Client: The target is an MmcQ/YjbR family DNA-binding protein from a Verrucomicrobiales bacterium: MVDSKPVQFIRGTATALPEVEEGSVCNKTAFKAGKKNFLFLGSDGEGYDVKLKLQESLEEAAEFSTGQGESINVGSNGWVDLEFSHDKSLPQPVLVRWIRESYQLLVPRKLHSKLEGN

The starting antibody Fv, numbered sequentially along each chain, is: VH: EVQLVESGGGLVQPGGSLRLSCAASGFTIRDYYMHWVRQAPGKGLEWVASISIKGGRRSYADSVKGRFTISADTSKNTAYLQMNSLRAEDTAVYYCARLPKYVYRGGRILPQGDYWGQGTLVTVSS VL: DIQMTQSPSSLSASVGDRVTITCRASQSIDDELAWYQQKPGKAPKLLIYSASTLESGVPSRFSGSRSGTDFTLTISSLQPEDFATYYCQQKFDFPRLTFGQGTKVEIK

Folding the sequences together gives this model.
Amino acid sequence: MVDSKPVQFIRGTATALPEVEEGSVCNKTAFKAGKKNFLFLGSDGEGYDVKLKLQESLEEAAEFSTGQGESINVGSNGWVDLEFSHDKSLPQPVLVRWIRESYQLLVPRKLHSKLEGN
Amino acid sequence: EVQLVESGGGLVQPGGSLRLSCAASGFTIRDYYMHWVRQAPGKGLEWVASISIKGGRRSYADSVKGRFTISADTSKNTAYLQMNSLRAEDTAVYYCARLPKYVYRGGRILPQGDYWGQGTLVTVSS
Amino acid sequence: DIQMTQSPSSLSASVGDRVTITCRASQSIDDELAWYQQKPGKAPKLLIYSASTLESGVPSRFSGSRSGTDFTLTISSLQPEDFATYYCQQKFDFPRLTFGQGTKVEIK
């Protein structure tokens, strides 16, 4: 199955981070670095889903949850779930910031030195 | 107050079809994830399907994928579960539910409670 | 899929007993675990969310705790209305939800 444009963007954004490897968790692609998963991406014919961890952007995520055509669940302890049909997405700059934030929260700091070049 | 009322259960032969309804009041289903959860007699709870109207996505348990379709009609504030190709193992009480939605405010996560209907029995038997 | 292994499957207890029920996740789910109570013929009722936080109106004799992937529901002094079946439920793999198989608490 060919990835939709939003899925291609999320995968590309995640794999551009330092030392990222892809694995599988359940029915999803797990992106990890330093043996830590920081992004989970699921996709099927109906749409795609993303799970990532936020701290500084939690208020922003909650605001998207109340006002947009996208489906966002802000869970306990900072985990955020996104669920969209393939024709919907968050703005690309928002996705880049949130994916980078999740990486910074979960991946060991010794890998972070290369983020400044992105 | 929030209420969920399931209807449409009954006796059906294997291979048959049945459509369940979940009429919601006290909130607008467009703004929430809606779920179907079933419980076979004497057994535990099993998630079946979810719908996010804003996100435009539907999700299914592997045991029902391809046979069941979750949908919603926002003008009637009602969710539906269309069940096709029914099997004996689909016999269960079917609940619709609005499970907790957490709101982040002032550094705290505040739940909005869970709500369940009373369930509707589906029996698949020859 | 994330598997939730709940134990015991049933237990018998007397009013006043301390009861503990455990649930193990097949992988890390952080604190994204809820406990539900279900009485015969009724829909489940949320007791605890985020592993350890009591839902509004739930008596303080209920508590939840987490150690890694192991979660515990404790009833400090069992009351007659507590004879029910209890389920853990994870939402880490949202929108997919996984319930434990349940623990039936029966009167001795």

Consultant: All structures here are models, and the binding outcomes are predicted from them rather than measured.

Client: The first round is heavy Gly56Ile + light Lys91Tyr. What happens?

Consultant: The glycine, in CDR-H2, grazes the target's Glu46, and the lysine, in CDR-L3, its Lys51 and Asn73. The pair ranks better and becomes the current lead. The isoleucine rests against the target's Gly69 to Ser71, Phe84 and Ser85, while the tyrosine hydrogen-bonds to its Ser76. Both plausibly fill underused space.

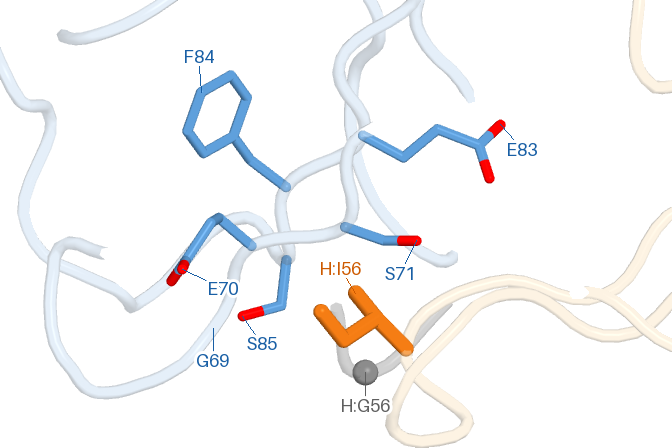
Heavy Gly56Ile near target Gly69 to Ser71 and Glu83 to Ser85, with the old side chain gray, the new orange and the target blue. Throughout, dashed lines are the polar contacts of just the one model drawn; the text follows the consensus of the predictions, so the two can differ.

Client: What about heavy Ser52Asn + heavy Pro100Asn?

Consultant: The serine only brushes the target's Ser71 and Glu83; the proline has no lasting contact. Predicted affinity rises, so both are kept. Heavy Asn52 hydrogen-bonds to both those residues, while heavy Asn100 stays unengaged. The longer reach of the amide at 52 is the likelier explanation.

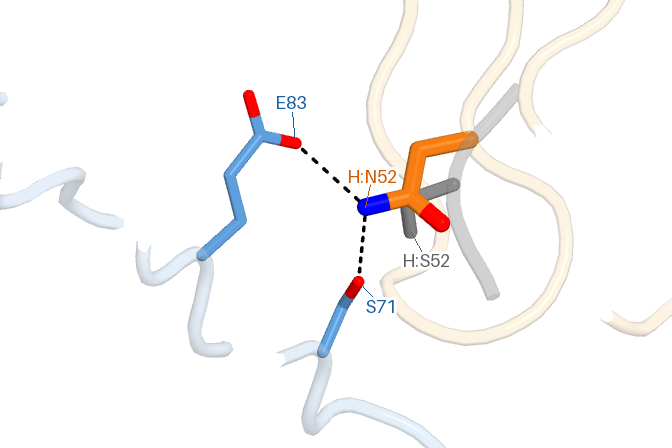
Heavy Ser52Asn with target Ser71 and Glu83.

Client: Next is heavy Arg58Thr + heavy Gln112Asp.

Consultant: The arginine forms a salt bridge and a backbone hydrogen bond with the target's Glu46; the glutamine makes no regular contact. This ranks worse and is dropped. Neither replacement engages the target. Losing Glu46 may matter, as may adding negative charge against a largely acidic site.

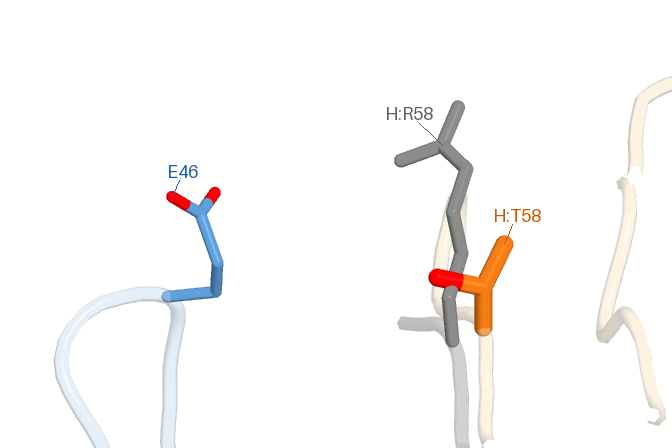
Heavy Arg58Thr beside target Glu46.

Client: And heavy Arg58Thr + heavy Lys101Gln?

Consultant: The arginine again starts paired with Glu46, and the CDR-H3 lysine hydrogen-bonds to the target's Asn73. The variant ranks about level, so the current lead stays. Here the threonine hydrogen-bonds to Glu46, and the glutamine only skims Asn73. The salt bridge seems dispensable in this combination.

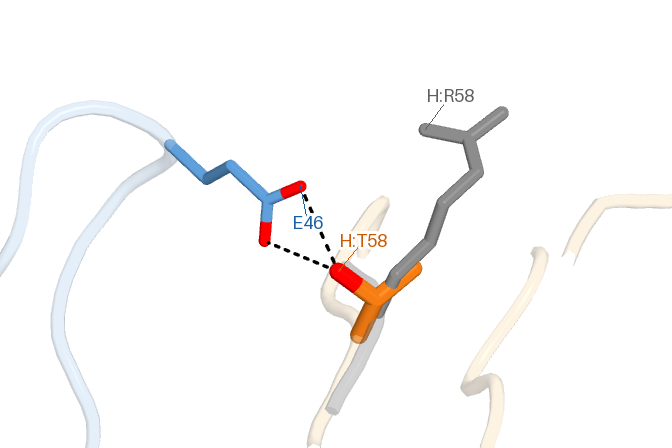
Heavy Arg58Thr and target Glu46.

Client: How does heavy Gly55Ser + heavy Arg58Thr + heavy Gln112Asp fare?

Consultant: The glycine lies lightly against the target's Gly69 to Ser71 and Ser85, the arginine holds Glu46, and the glutamine is free. It comes out behind in the prediction. The serine meets the target's Glu83 and the threonine keeps the backbone bond to Glu46, but heavy Ile56 leaves the target's Gln68 and Gly69. Both poorer threonine variants carry heavy Asp112, making it a suspect.

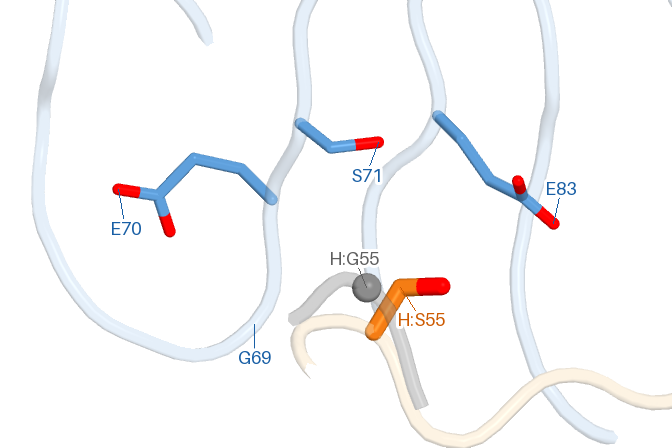
Heavy Gly55Ser among target Gly69, Glu70, Ser71 and Glu83.

Client: What of heavy Lys54Arg + heavy Tyr102His?

Consultant: The lysine hydrogen-bonds to the target's Thr66 and pairs backbones with Gly69; the tyrosine covers its Gly75 and Ser76. This is a poorer predicted binder. The arginine moves to Glu70, the histidine makes a backbone bond with Ser76, and heavy Ile56 loses Gln68 and Gly69. New salt bridges elsewhere apparently do not compensate for the loosened loop contacts.

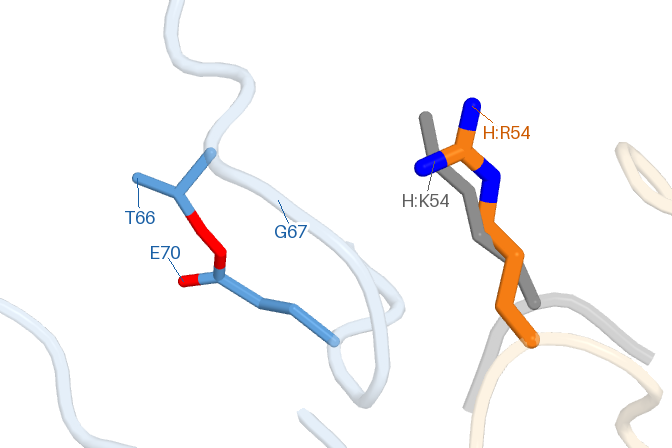
Heavy Lys54Arg near target Thr66, Gly67 and Glu70.

Client: Then comes heavy Arg30Ser + heavy Ile56Gly.

Consultant: The CDR-H1 arginine grazes the target's Gly67 and Gln68, and the isoleucine sits against its Gln68 and Gly69. Predicted affinity falls sharply. The serine makes no lasting contact, the glycine merely brushes Glu46, and heavy Asn52 loses its bond to the target's Ser71. Together with the first round, this suggests the isoleucine helps seat CDR-H2.

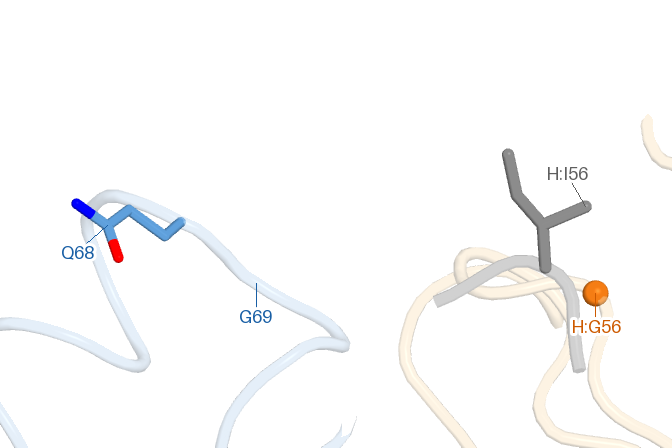
Heavy Ile56Gly with target Gln68 and Gly69.

Client: What follows from heavy Asn52His + heavy Ile56Ser + light Asp30His?

Consultant: The asparagine bonds to the target's Ser71 and Glu83, and the isoleucine meets Gln68 and Gly69. The aspartate, in CDR-L1, forms a salt bridge with its Lys53 and hydrogen bonds with Asn77 and Trp79. The design ranks far worse. The model cannot place it reliably, so its contacts are unknown; disturbing both chains' footholds may be too much.

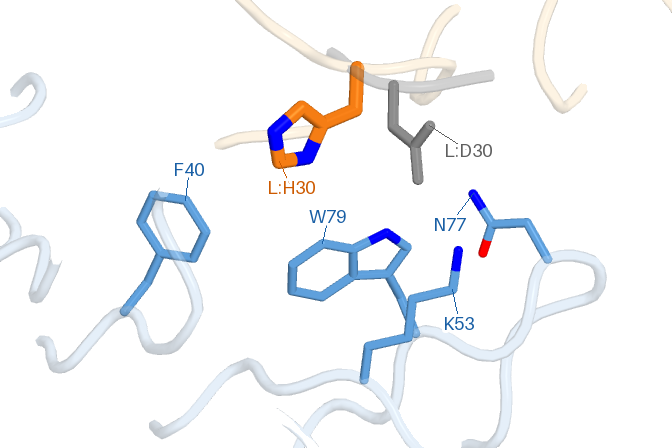
Light Asp30His near target Phe40, Lys53, Asn77 and Trp79.

Client: And heavy Arg57Trp + light Tyr91Gly + light Phe92Tyr?

Consultant: The arginine bridges to the target's Asp44 and Asp49, the tyrosine bonds to its Ser76, and the phenylalanine nestles against its Phe40, Lys51 and Trp79. This comes out far behind in the prediction, with no dependable binding arrangement. Tryptophan cannot balance two acids, though either light mutation could also contribute.

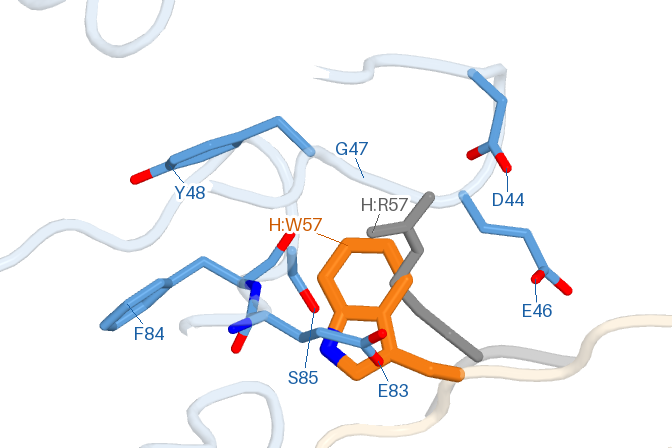
Heavy Arg57Trp, with the variant laid onto the earlier design's pose, near target Asp44, Glu46, Tyr48 and Glu83.

Client: How about heavy Arg57Asn + light Asp30Pro?

Consultant: The arginine pairs with the target's Asp44 and Asp49, the aspartate with its Lys53. The result is a much poorer predicted binder whose placement is uncertain. Removing complementary charges from both chains is the probable cause.

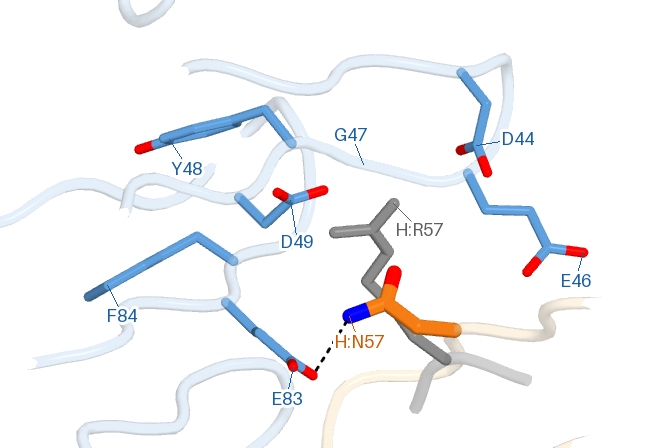
Heavy Arg57Asn near target Asp44, Glu46, Tyr48, Asp49 and Glu83.

Client: Next, heavy Arg58Tyr + light Asp30Trp?

Consultant: These residues form salt bridges with the target's Glu46 and Lys53, respectively. Predicted affinity falls steeply, and the model settles on no trustworthy complex. Since heavy Arg58 was replaced once without penalty, suspicion leans toward the light mutation, although neither aromatic ring is tested alone.

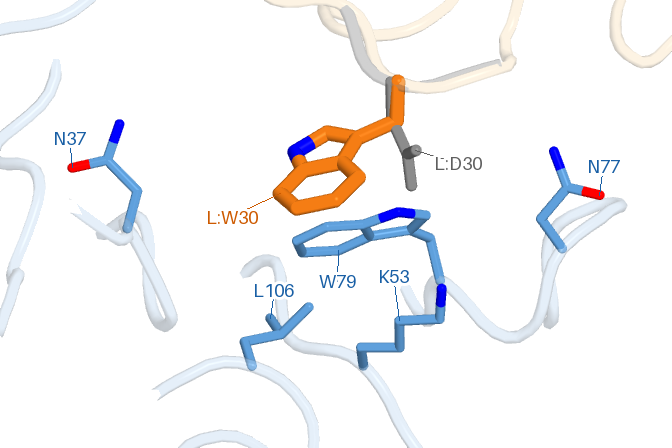
Light Asp30Trp near target Asn37, Lys53, Asn77 and Trp79.

Client: What does heavy Tyr33Asn + heavy Ile56Asn + light Phe92Leu do?

Consultant: The tyrosine lies against the target's Asn73 and bonds to Glu83, the isoleucine meets Gln68 and Gly69, and the phenylalanine contacts Phe40, Lys51 and Trp79. It ranks much worse. Both asparagines make only glancing contacts, and the leucine keeps Phe40 and Lys51 but loses Trp79. Reduced packing at all three sites probably adds up.

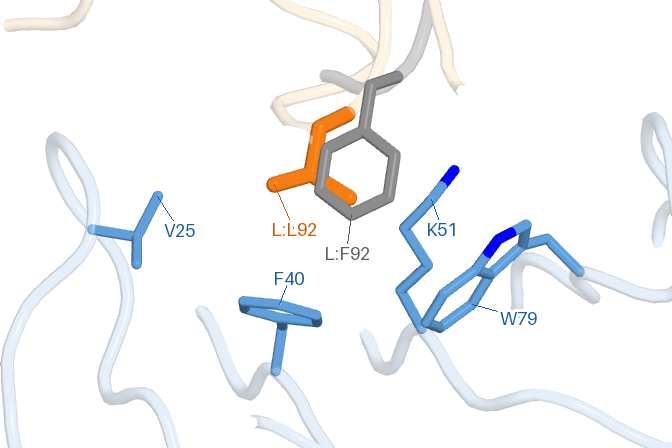
Light Phe92Leu among target Val25, Phe40, Lys51 and Trp79.

Client: And heavy Tyr104Glu + light Pro95Leu?

Consultant: The CDR-H3 tyrosine leans on Leu58 and Glu59 in a target helix; the proline just reaches the target's Glu83. This lands far behind in the prediction. The glutamate has no lasting contact, and the leucine only grazes the target's Asp49. An acid likely suits neither the greasy Leu58 nor the negative Glu59.

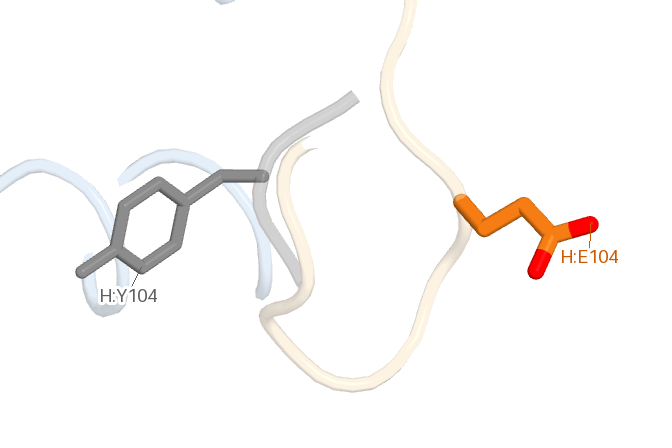
Heavy Tyr104Glu, with the old binder laid onto the new pose and no target residue close enough to draw.

Client: What about heavy Gly55Ser + light Asp30Ser?

Consultant: The glycine skims the target's Gly69 to Ser71 and Ser85, while the aspartate holds its Lys53, Asn77 and Trp79. Predicted affinity falls a long way. Heavy Ser55 hardly reaches the target's Glu83, and light Ser30 keeps only Trp79. Even this small polar substitute misses Lys53, which suggests the charge matters.

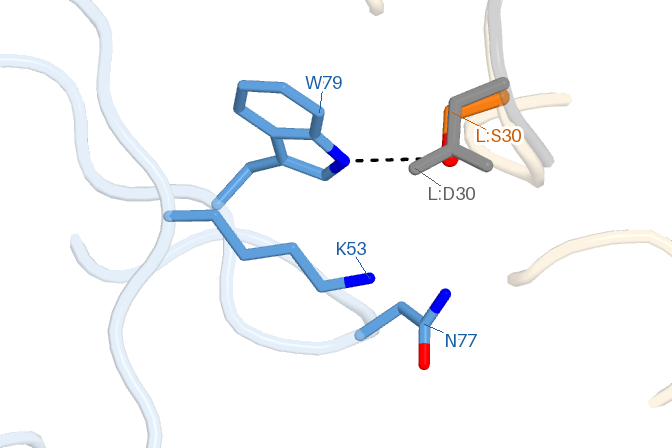
Light Asp30Ser with target Lys53, Asn77 and Trp79.

Client: Then heavy Arg58Lys + heavy Ile109Leu?

Consultant: The arginine binds the target's Glu46, and the CDR-H3 isoleucine spans its Val74, Ser76 and Asn77. This is a far poorer predicted binder. The lysine only brushes Glu46, the leucine retains just Val74, and heavy Lys54 loses its hydrogen bonds. Shape seems to count beyond charge and greasiness, though the contacts do not fully explain so large a fall.

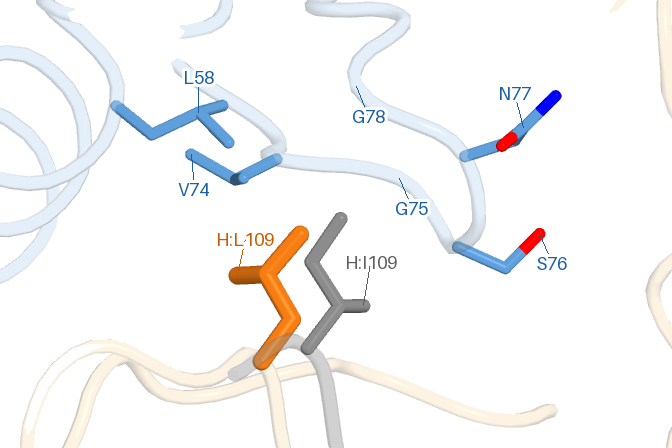
Heavy Ile109Leu near target Leu58 and Val74 to Gly78.

Client: How does heavy Gly55Ser + heavy Lys101Gln + light Phe94Ser do?

Consultant: The glycine has only its faint contacts, the lysine bonds to the target's Asn73, and the phenylalanine grazes Asn73 and Asp81. It comes out ahead in the prediction and becomes the current lead. The serine at heavy 55 now hydrogen-bonds to the target's Glu83 and, through its backbone, Ser85. The glutamine disengages, and light Ser94 just brushes Asp81. Heavy Arg57 gains a salt bridge to Glu83. A tighter network there may help, but heavy Ser55 also appears in two poorer variants, so its value seems to depend on context.

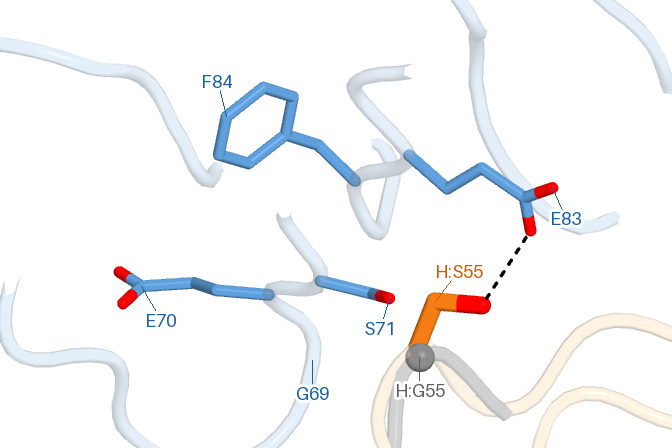
Heavy Gly55Ser near target Gly69 to Ser71, Glu83 and Phe84.

Client: And heavy Ile56Asn + heavy Arg58Lys + heavy Tyr102Asn?

Consultant: The isoleucine meets the target's Gln68 and Gly69, the arginine Glu46, and the tyrosine Gly75 and Ser76. The variant ranks far worse and is discarded. Positions 56 and 58 lose lasting contact, and heavy Asn102 keeps only Gly75. Both heavy loops probably lose their grip.

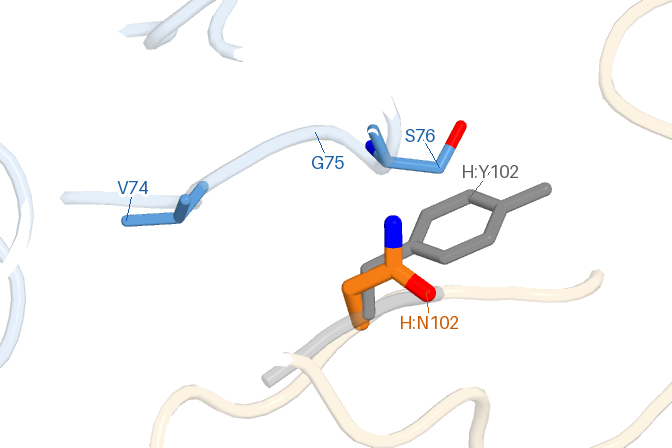
Heavy Tyr102Asn beside target Val74, Gly75 and Ser76.

Client: Which design is best overall?

Consultant: The current lead, which ranks far better than the start and has a confidently modeled interface. It carries heavy Ser52Asn + Gly55Ser + Gly56Ile + Pro100Asn + Lys101Gln and light Lys91Tyr + Phe94Ser: VH: EVQLVESGGGLVQPGGSLRLSCAASGFTIRDYYMHWVRQAPGKGLEWVASINIKSIRRSYADSVKGRFTISADTSKNTAYLQMNSLRAEDTAVYYCARLNQYVYRGGRILPQGDYWGQGTLVTVSS VL: DIQMTQSPSSLSASVGDRVTITCRASQSIDDELAWYQQKPGKAPKLLIYSASTLESGVPSRFSGSRSGTDFTLTISSLQPEDFATYYCQQYFDSPRLTFGQGTKVEIK

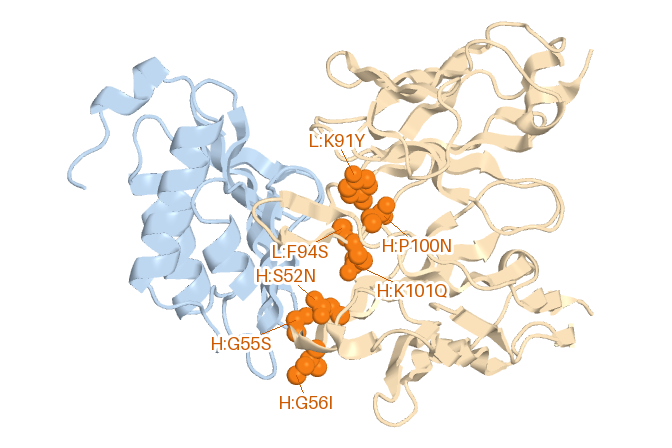
The whole final complex, target pale blue and binder pale orange, with side chains that differ from the start as orange spheres.

Client: So what does this target want from a binder?

Consultant: The predictions favor matching two oppositely charged patches. Heavy Arg57 serves the target's acidic Asp44, Asp49 and Glu83, with heavy Tyr33, Asn52 and Ser55 adding hydrogen bonds to Glu83. Light Asp30, Glu32 and Asp93 answer its Lys53, Lys51 and Lys28.

They also favor bulky, well-fitted side chains: heavy Ile56 against the target's Gln68 and Gly69, light Phe92 against Phe40 and Trp79, heavy Tyr104 against the Leu58 helix, and heavy Tyr102, heavy Ile109 and light Tyr91 around Ser76.

They disfavor removing the charge at heavy 57 or light 30, shrinking heavy 56, and placing acids at heavy 104 or 112. At heavy 58 arginine is the safest choice, with threonine tolerated once. Because every round combines mutations, each preference remains an inference.